Biochemist: The target is S-adenosylmethionine decarboxylase proenzyme from a Chloroflexota bacterium, and the binder is a nanobody, numbered sequentially along its chain.

Target: MTRRVIPTPYREKEREALVLGRHLLCEFWECDPQVLNSRRTLLTALRRAVRLSGGTLLGIKSHAFKPYGVSAVALLGESHMSIHTWPELGYAAVDVFTCGTTMDPYRGVEVLRHTLRAGRAIVREVERGPRVGEDG

Starting binder: QVKLQESGGGLVQPGGSLRLSCASSVPLSDFLRVGWYRQAPGKQRELVAGIIGEFYPTYADSVKGRFTISRDDAKNTVFLQMNSLTTEDTAVYYCNAELISGDDLINYWGQGTQVTVSS

Computed backbone of the complex, before any changes:
Amino acid sequence: MTRRVIPTPYREKEREALVLGRHLLCEFWECDPQVLNSRRTLLTALRRAVRLSGGTLLGIKSHAFKPYGVSAVALLGESHMSIHTWPELGYAAVDVFTCGTTMDPYRGVEVLRHTLRAGRAIVREVERGPRVGEDG
Amino acid sequence: QVKLQESGGGLVQPGGSLRLSCASSVPLSDFLRVGWYRQAPGKQRELVAGIIGEFYPTYADSVKGRFTISRDDAKNTVFLQMNSLTTEDTAVYYCNAELISGDDLINYWGQGTQVTVSS
């Protein structure tokens, strides 16, 4: 029983690590607290990051928390980009998920790092849907 | 004003190596992306290697495993180490940097350095 047959070696060896998406998980520390607590600035930053990374913006939803913090999520034609902030800690959790090849998620992350003025950033890339094809 | 100055080009035999340098008049951390492009006679300029921020570099398929881009932030300098050169690497090599300016992305270019690979 085969759920899906992967074609012969030339396709299989270059596509053995085929993934459905690339997901960047970012820890931004030492950010500007005023920027982190500004819903308007963060929405502008998300729109800029989407555009400069080659993404297609479909919509943004956001929420400003009390006493501090903002969550914002941009829905993209290529998946999403999100930010959640803790101004009191100078910290933002950012993730950029893309399913296509037209968007460069590292560009999006770097645009956001510049906007937040993060003094320290940790970025991890996670493959989503690794080995879409499979062998029995 | 941002200025980029390349150096290190020259004539080399096939199989040889060269190291290109690009000095920036501003800190490299100001740029979204730094990189190297090349233009061979009669061809369009093409990306050779690039680094977004301090992330992993990307390379054109034709140079993977042979070329290495790196940066020295203390010296505001980007490098391209080119090994196992072939005649098809003959081109003018340009340093490029992308700067975020408000809602725009501004590209800066050096004047180029000639690399010639011939017997």

Where does it sit?

Structural biologist: Mainly against the target helix running through Tyr106, Arg107, Glu110, Val111 and His114, with Val123 on a nearby strand and Arg48 and Arg51 on another helix. All structures and binding changes here are computed predictions, not observations.

Biochemist: Is the binder predicted to be worse with R33F, I52V, G102Y and L105S?

Structural biologist: Yes, far worse. Binder Arg33 sits uncomfortably near target Arg107, but Ile52 rests against the central helix and Gly102's backbone hydrogen-bonds to target Arg48. The mutant cannot be placed reliably, so the cause is unclear.

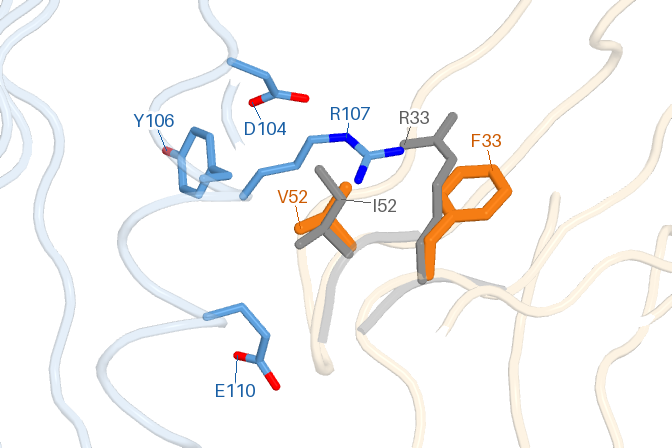
I52V and R33F overlaid on the earlier pose near target Tyr106, Arg107 and Glu110, with old side chains gray, new ones orange and target residues blue. Throughout, dashed lines are the polar contacts of just the one model drawn; some don't hold up in repeat predictions, and the text doesn't count them.

Biochemist: Is Y56K, in CDR2, a predicted improvement or regression?

Structural biologist: A large improvement, making it the best design so far. Neither tyrosine nor lysine holds a steady target contact here. Binder Asp104 gains a salt bridge to target Arg51, but the contacts hardly explain so much.

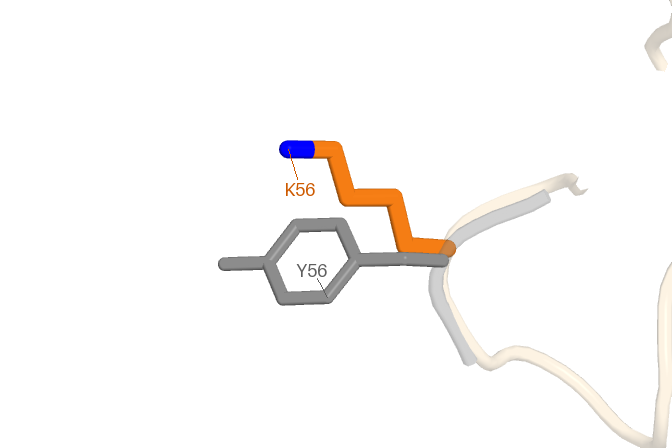
Y56K, with no target residue close enough to draw.

Biochemist: Does adding R33A, I52L, G53L and F55M make a better binder?

Structural biologist: No, a far worse one is predicted, with no trustworthy pose. Binder Ile52 and Phe55 both lean on target Tyr106, and Gly53 grazes Glu110. Reshaping that CDR2 surface may spoil the fit.

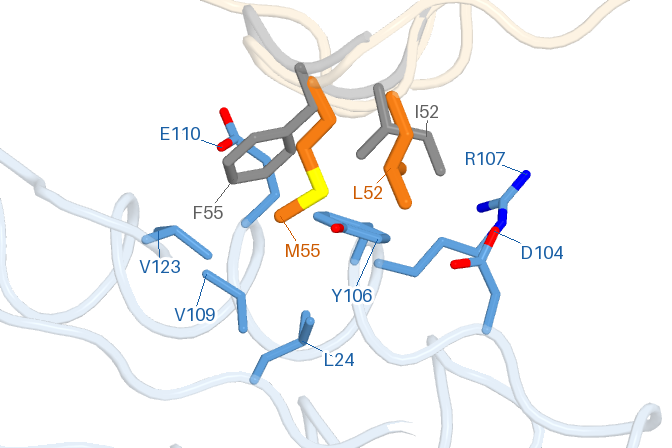
F55M and I52L overlaid on the earlier pose near target Tyr106, Arg107 and Val123.

Biochemist: Assume L32F, R33S, F55Y and I100L instead. Is binding predicted to drop?

Structural biologist: No, to rise, and all four are kept. Binder Phe32 adds target Arg107 to leucine's contacts with Glu110 and Val111. Ser33 removes the like-charge pairing with Arg107, and Tyr55 adds a hydrogen bond to Glu110. Leu100 retains target His114 but gives up Leu52 and Val111. No substitution can be credited alone.

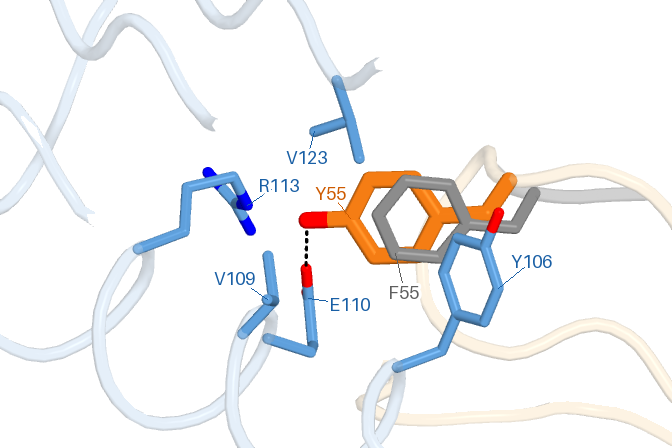
F55Y beside target Tyr106, Val109, Glu110 and Val123.

Biochemist: Is it expected to bind worse after F31L, P57T, T58Y and D104T?

Structural biologist: No, better, so this becomes the best design so far. Unlike threonine, binder Tyr58 reaches the target, lying against Tyr10 and Glu12 and hydrogen-bonding to the target's Asp104. Binder Leu31 brushes the central helix, while Thr57 and Thr104 have no lasting contact. The pose shifts, adding hydrogen bonds from binder Ser29's backbone to target Arg113 and from Tyr55 to Glu110's backbone.

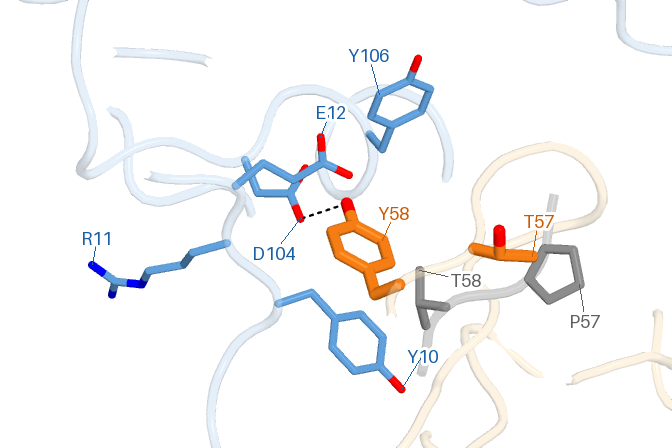
T58Y and P57T with target Tyr10, Glu12 and Asp104.

Biochemist: Are F32Y, I51Y, Y58R and I106P a modelled gain or loss?

Structural biologist: A large loss. Binder Arg58 keeps none of tyrosine's contacts. Tyr32 hydrogen-bonds to target Asp104 but leaves Val111, and binder Ile52 loses Arg107 and Glu110 as the pose moves. Binder positions 51 and 106 stay out of contact.

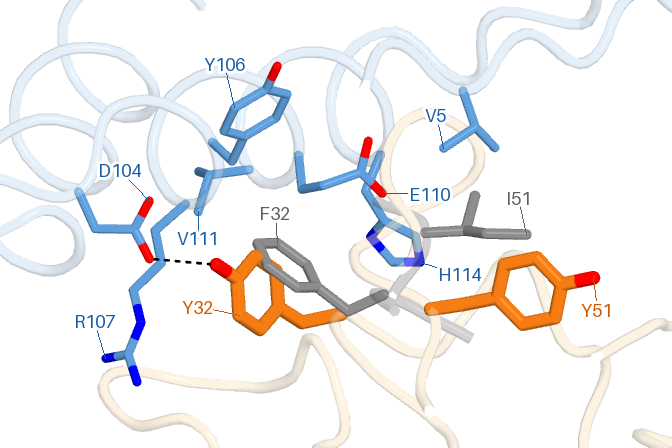
F32Y and I51Y with target Asp104, Arg107, Glu110 and Val111.

Biochemist: Do L31D, V34F, G35E and Y58D improve predicted binding?

Structural biologist: No, it falls sharply, leaving no credible pose. Binder Val34, Gly35 and Tyr58 all border target Tyr10, where added bulk may not fit. Asp58 would also put negative charge near target Glu12 and Asp104.

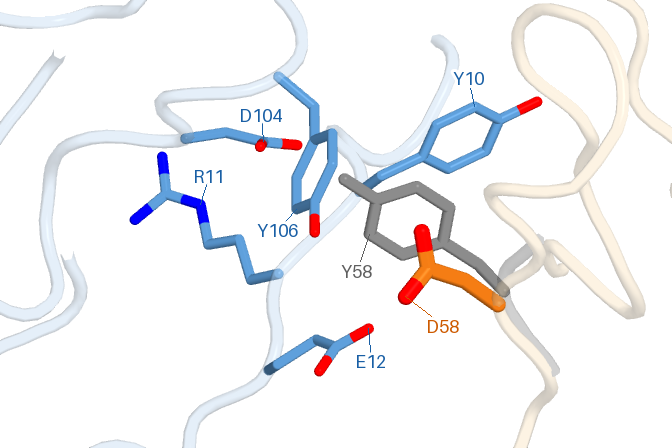
Y58D overlaid on the earlier pose near target Tyr10, Glu12 and Asp104.

Biochemist: Suppose Y58F alone. Should binding drop?

Structural biologist: Yes, it is predicted to drop. Phenylalanine still meets target Tyr10 but loses Glu12 and the hydrogen bond to Asp104. The pose shifts, and binder Ile52 leaves target Arg107. Only a hydroxyl is removed, which suggests it helps anchor the binder.

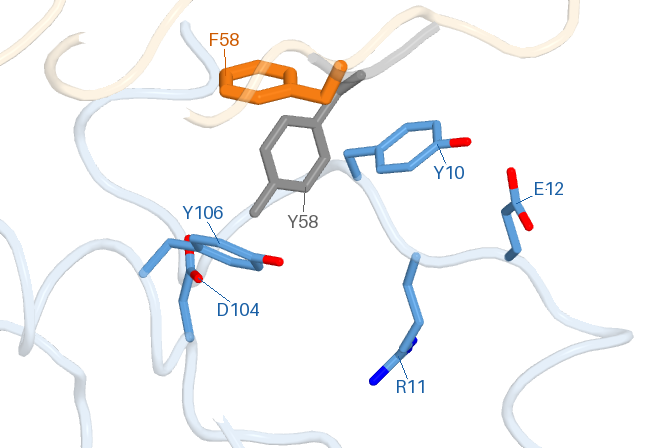
Y58F beside target Tyr10, Glu12 and Asp104.

Biochemist: Is it a worse binder with S29D, S33G, L100D and I106V?

Structural biologist: Yes, much worse in the prediction. Binder Asp100 trades packing against target Val111 and His114 for a salt bridge to Arg48, and Asp29's backbone bonds to His114 as well as Arg113. Gly33 and Val106 make no steady contact. Binder Phe32 loses target Arg107 and Tyr55 loses Val109, so the new polar links apparently don't repay the lost packing.

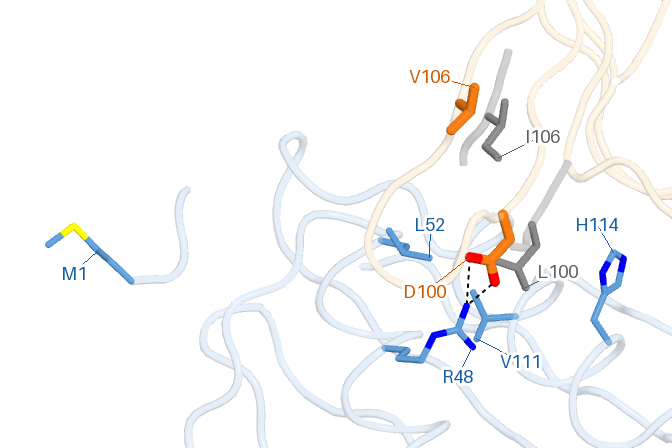
L100D and I106V with target Arg48, Val111 and His114.

Biochemist: Is V34A an improvement or a regression?

Structural biologist: Neither; it is predicted on par and isn't kept. Binder residue 34 loses its backbone hydrogen bond to target Tyr10, and Tyr55 its bond to Glu110's backbone, so neither seems essential.

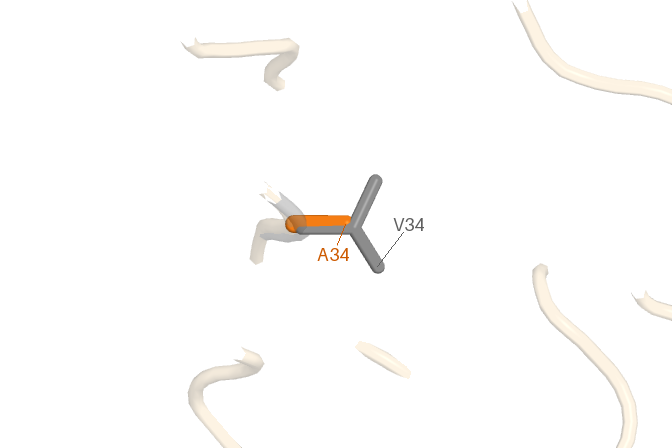
V34A, with no target residue near enough to show.

Biochemist: Does L100T make a better binder?

Structural biologist: No, a worse one by prediction. Leucine covers target Val111 and His114, whereas the smaller, polar threonine holds neither. Binder Tyr55's bond to Glu110's backbone also goes, but V34A tolerates that, so lost nonpolar packing is the likelier cause.

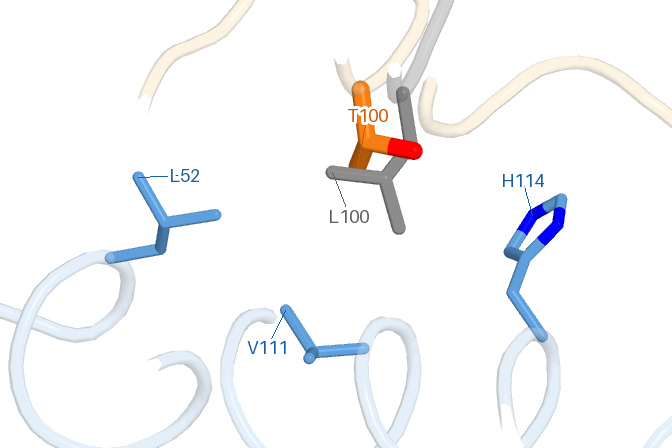
L100T beside target Leu52, Val111 and His114.

Biochemist: Assume G35L, Y58F, G102E and D103N. Is binding expected to drop?

Structural biologist: Yes, steeply, with a shifted pose. Neutral Asn103 forfeits the binder's salt bridges to target Arg48 and Arg51, and Glu102 merely preserves glycine's backbone bond to Arg48. Leu35 is clear of target Tyr10, and Y58F is already unfavorable alone.

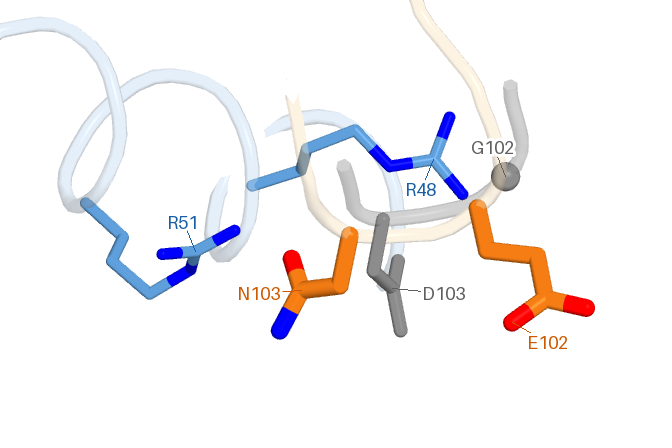
D103N and G102E with target Arg48 and Arg51.

Biochemist: Is it predicted to be worse after F32L, I52V, D103E and L105S?

Structural biologist: Yes, it is, and the pose moves. Binder Leu32 keeps only target Glu110, which Val52 loses. Glu103 pairs with target Arg51 but no longer Arg48, and Ser105 gives up a faint touch on Arg107. Thinner coverage of the central helix may contribute.

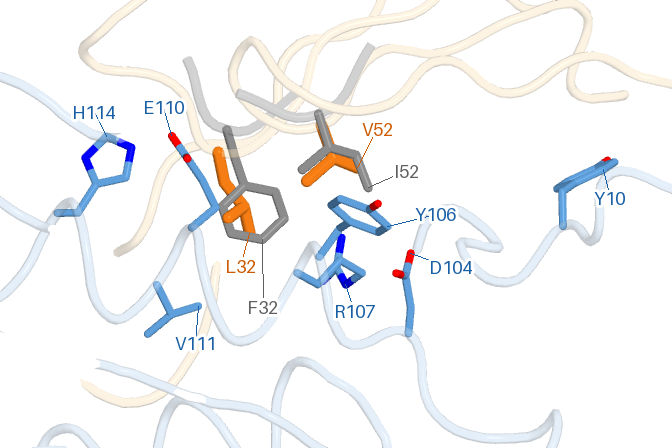
I52V and F32L with target Tyr106, Arg107, Glu110 and Val111.

Biochemist: Are S29T, L31F, G50Y and K56M a step forward or back?

Structural biologist: A long step back, as modelled. Binder Thr29 loses the backbone bond to target Arg113, while Phe31 and Tyr50 only skim the target. Lys56 by now lies against target Tyr106, near Arg22; methionine removes that like-charge pairing and adds Pro7. The pose shifts, and the contacts single out no culprit.

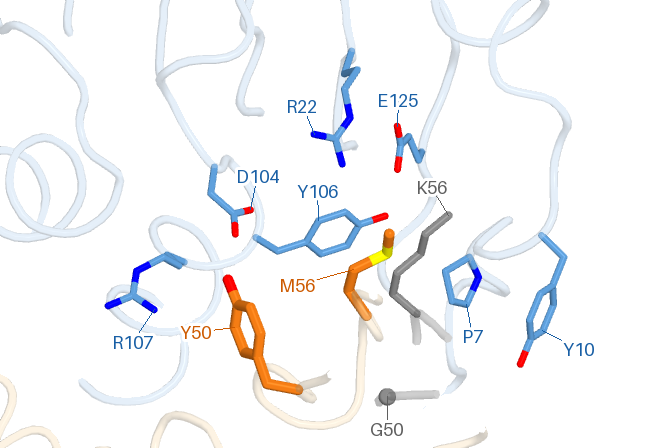
K56M and G50Y with target Pro7, Arg22, Tyr106 and Arg107.

Biochemist: Do S29Y, D30L, Y55F and I106E make it better?

Structural biologist: No, predicted binding is about the same, so they aren't kept. Binder Phe55 gives up hydrogen bonding to target Glu110 but adds packing against Arg113 and Ala121. Tyr29 keeps its backbone bond, Leu30 still grazes target His114, and Glu106 makes no steady contact. Binder Asp61 gains a salt bridge to target Lys13, so gains may offset losses.

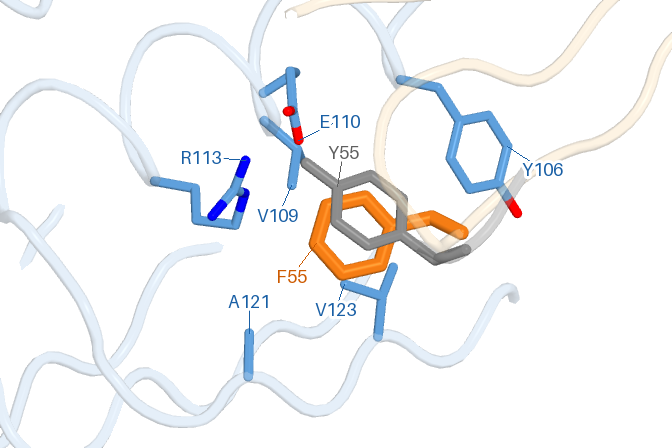
Y55F with target Tyr106, Glu110, Arg113, Ala121 and Val123.

Biochemist: Suppose L31G, I51L, I52L and Y108G. Is binding predicted to drop?

Structural biologist: Yes, greatly, and no dependable pose emerges. Of the binder residues replaced, only Ile52 has substantial contact, with target Tyr106, Arg107 and Glu110. Leucine's different branching may fit poorly, though it is never tried alone.

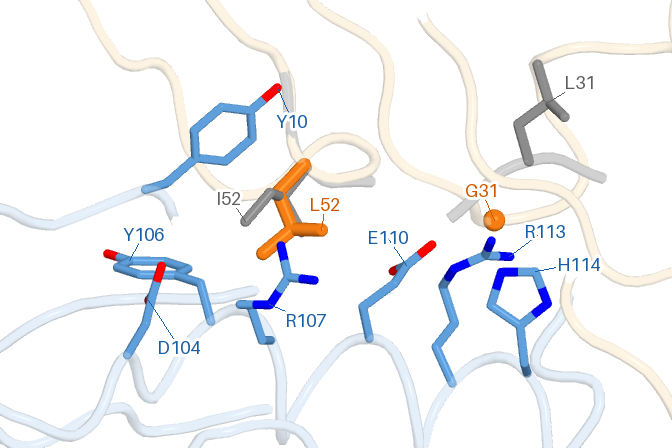
I52L and L31G overlaid on the earlier pose near target Tyr106, Arg107, Glu110 and His114.

Biochemist: Which design is best overall?

Structural biologist: The one carrying F31L, L32F, R33S, F55Y, Y56K, P57T, T58Y, I100L and D104T, predicted to bind far better than the start, with a confidently modelled interface.

Final binder: QVKLQESGGGLVQPGGSLRLSCASSVPLSDLFSVGWYRQAPGKQRELVAGIIGEYKTYYADSVKGRFTISRDDAKNTVFLQMNSLTTEDTAVYYCNAELLSGDTLINYWGQGTQVTVSS

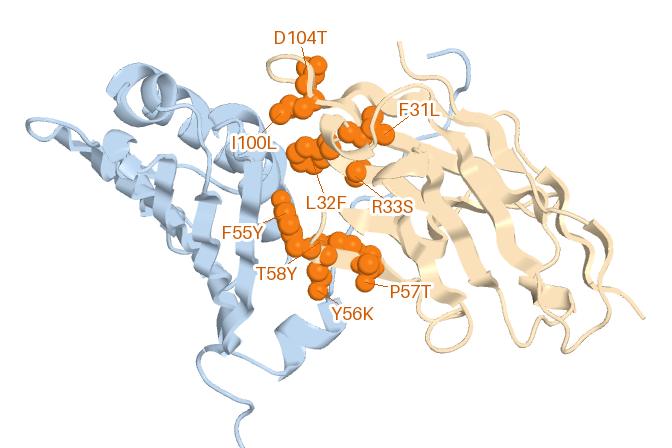
The final complex, with the target pale blue, the binder pale orange and side chains that differ from the start as orange spheres.

Biochemist: What does this target want from a binder?

Structural biologist: The predictions favor nonpolar cover for its central helix: binder Phe32, Ile52, an aromatic ring at 55 and a bulky aliphatic side chain at 100. They favor Tyr58, with its ring against target Tyr10 and its hydroxyl toward target Asp104, and Lys56, for unclear reasons. Binder Glu98 pairs with target Arg107, and Asp103 with Arg48 and Arg51.

Single substitutions argue against removing the hydroxyl at binder position 58 or putting a small polar residue at 100. More tentatively, since the evidence comes from combined substitutions, avoid replacing Ile52, neutralizing Asp103, or enlarging the binder's glycines at 35, 50, 53 and 102.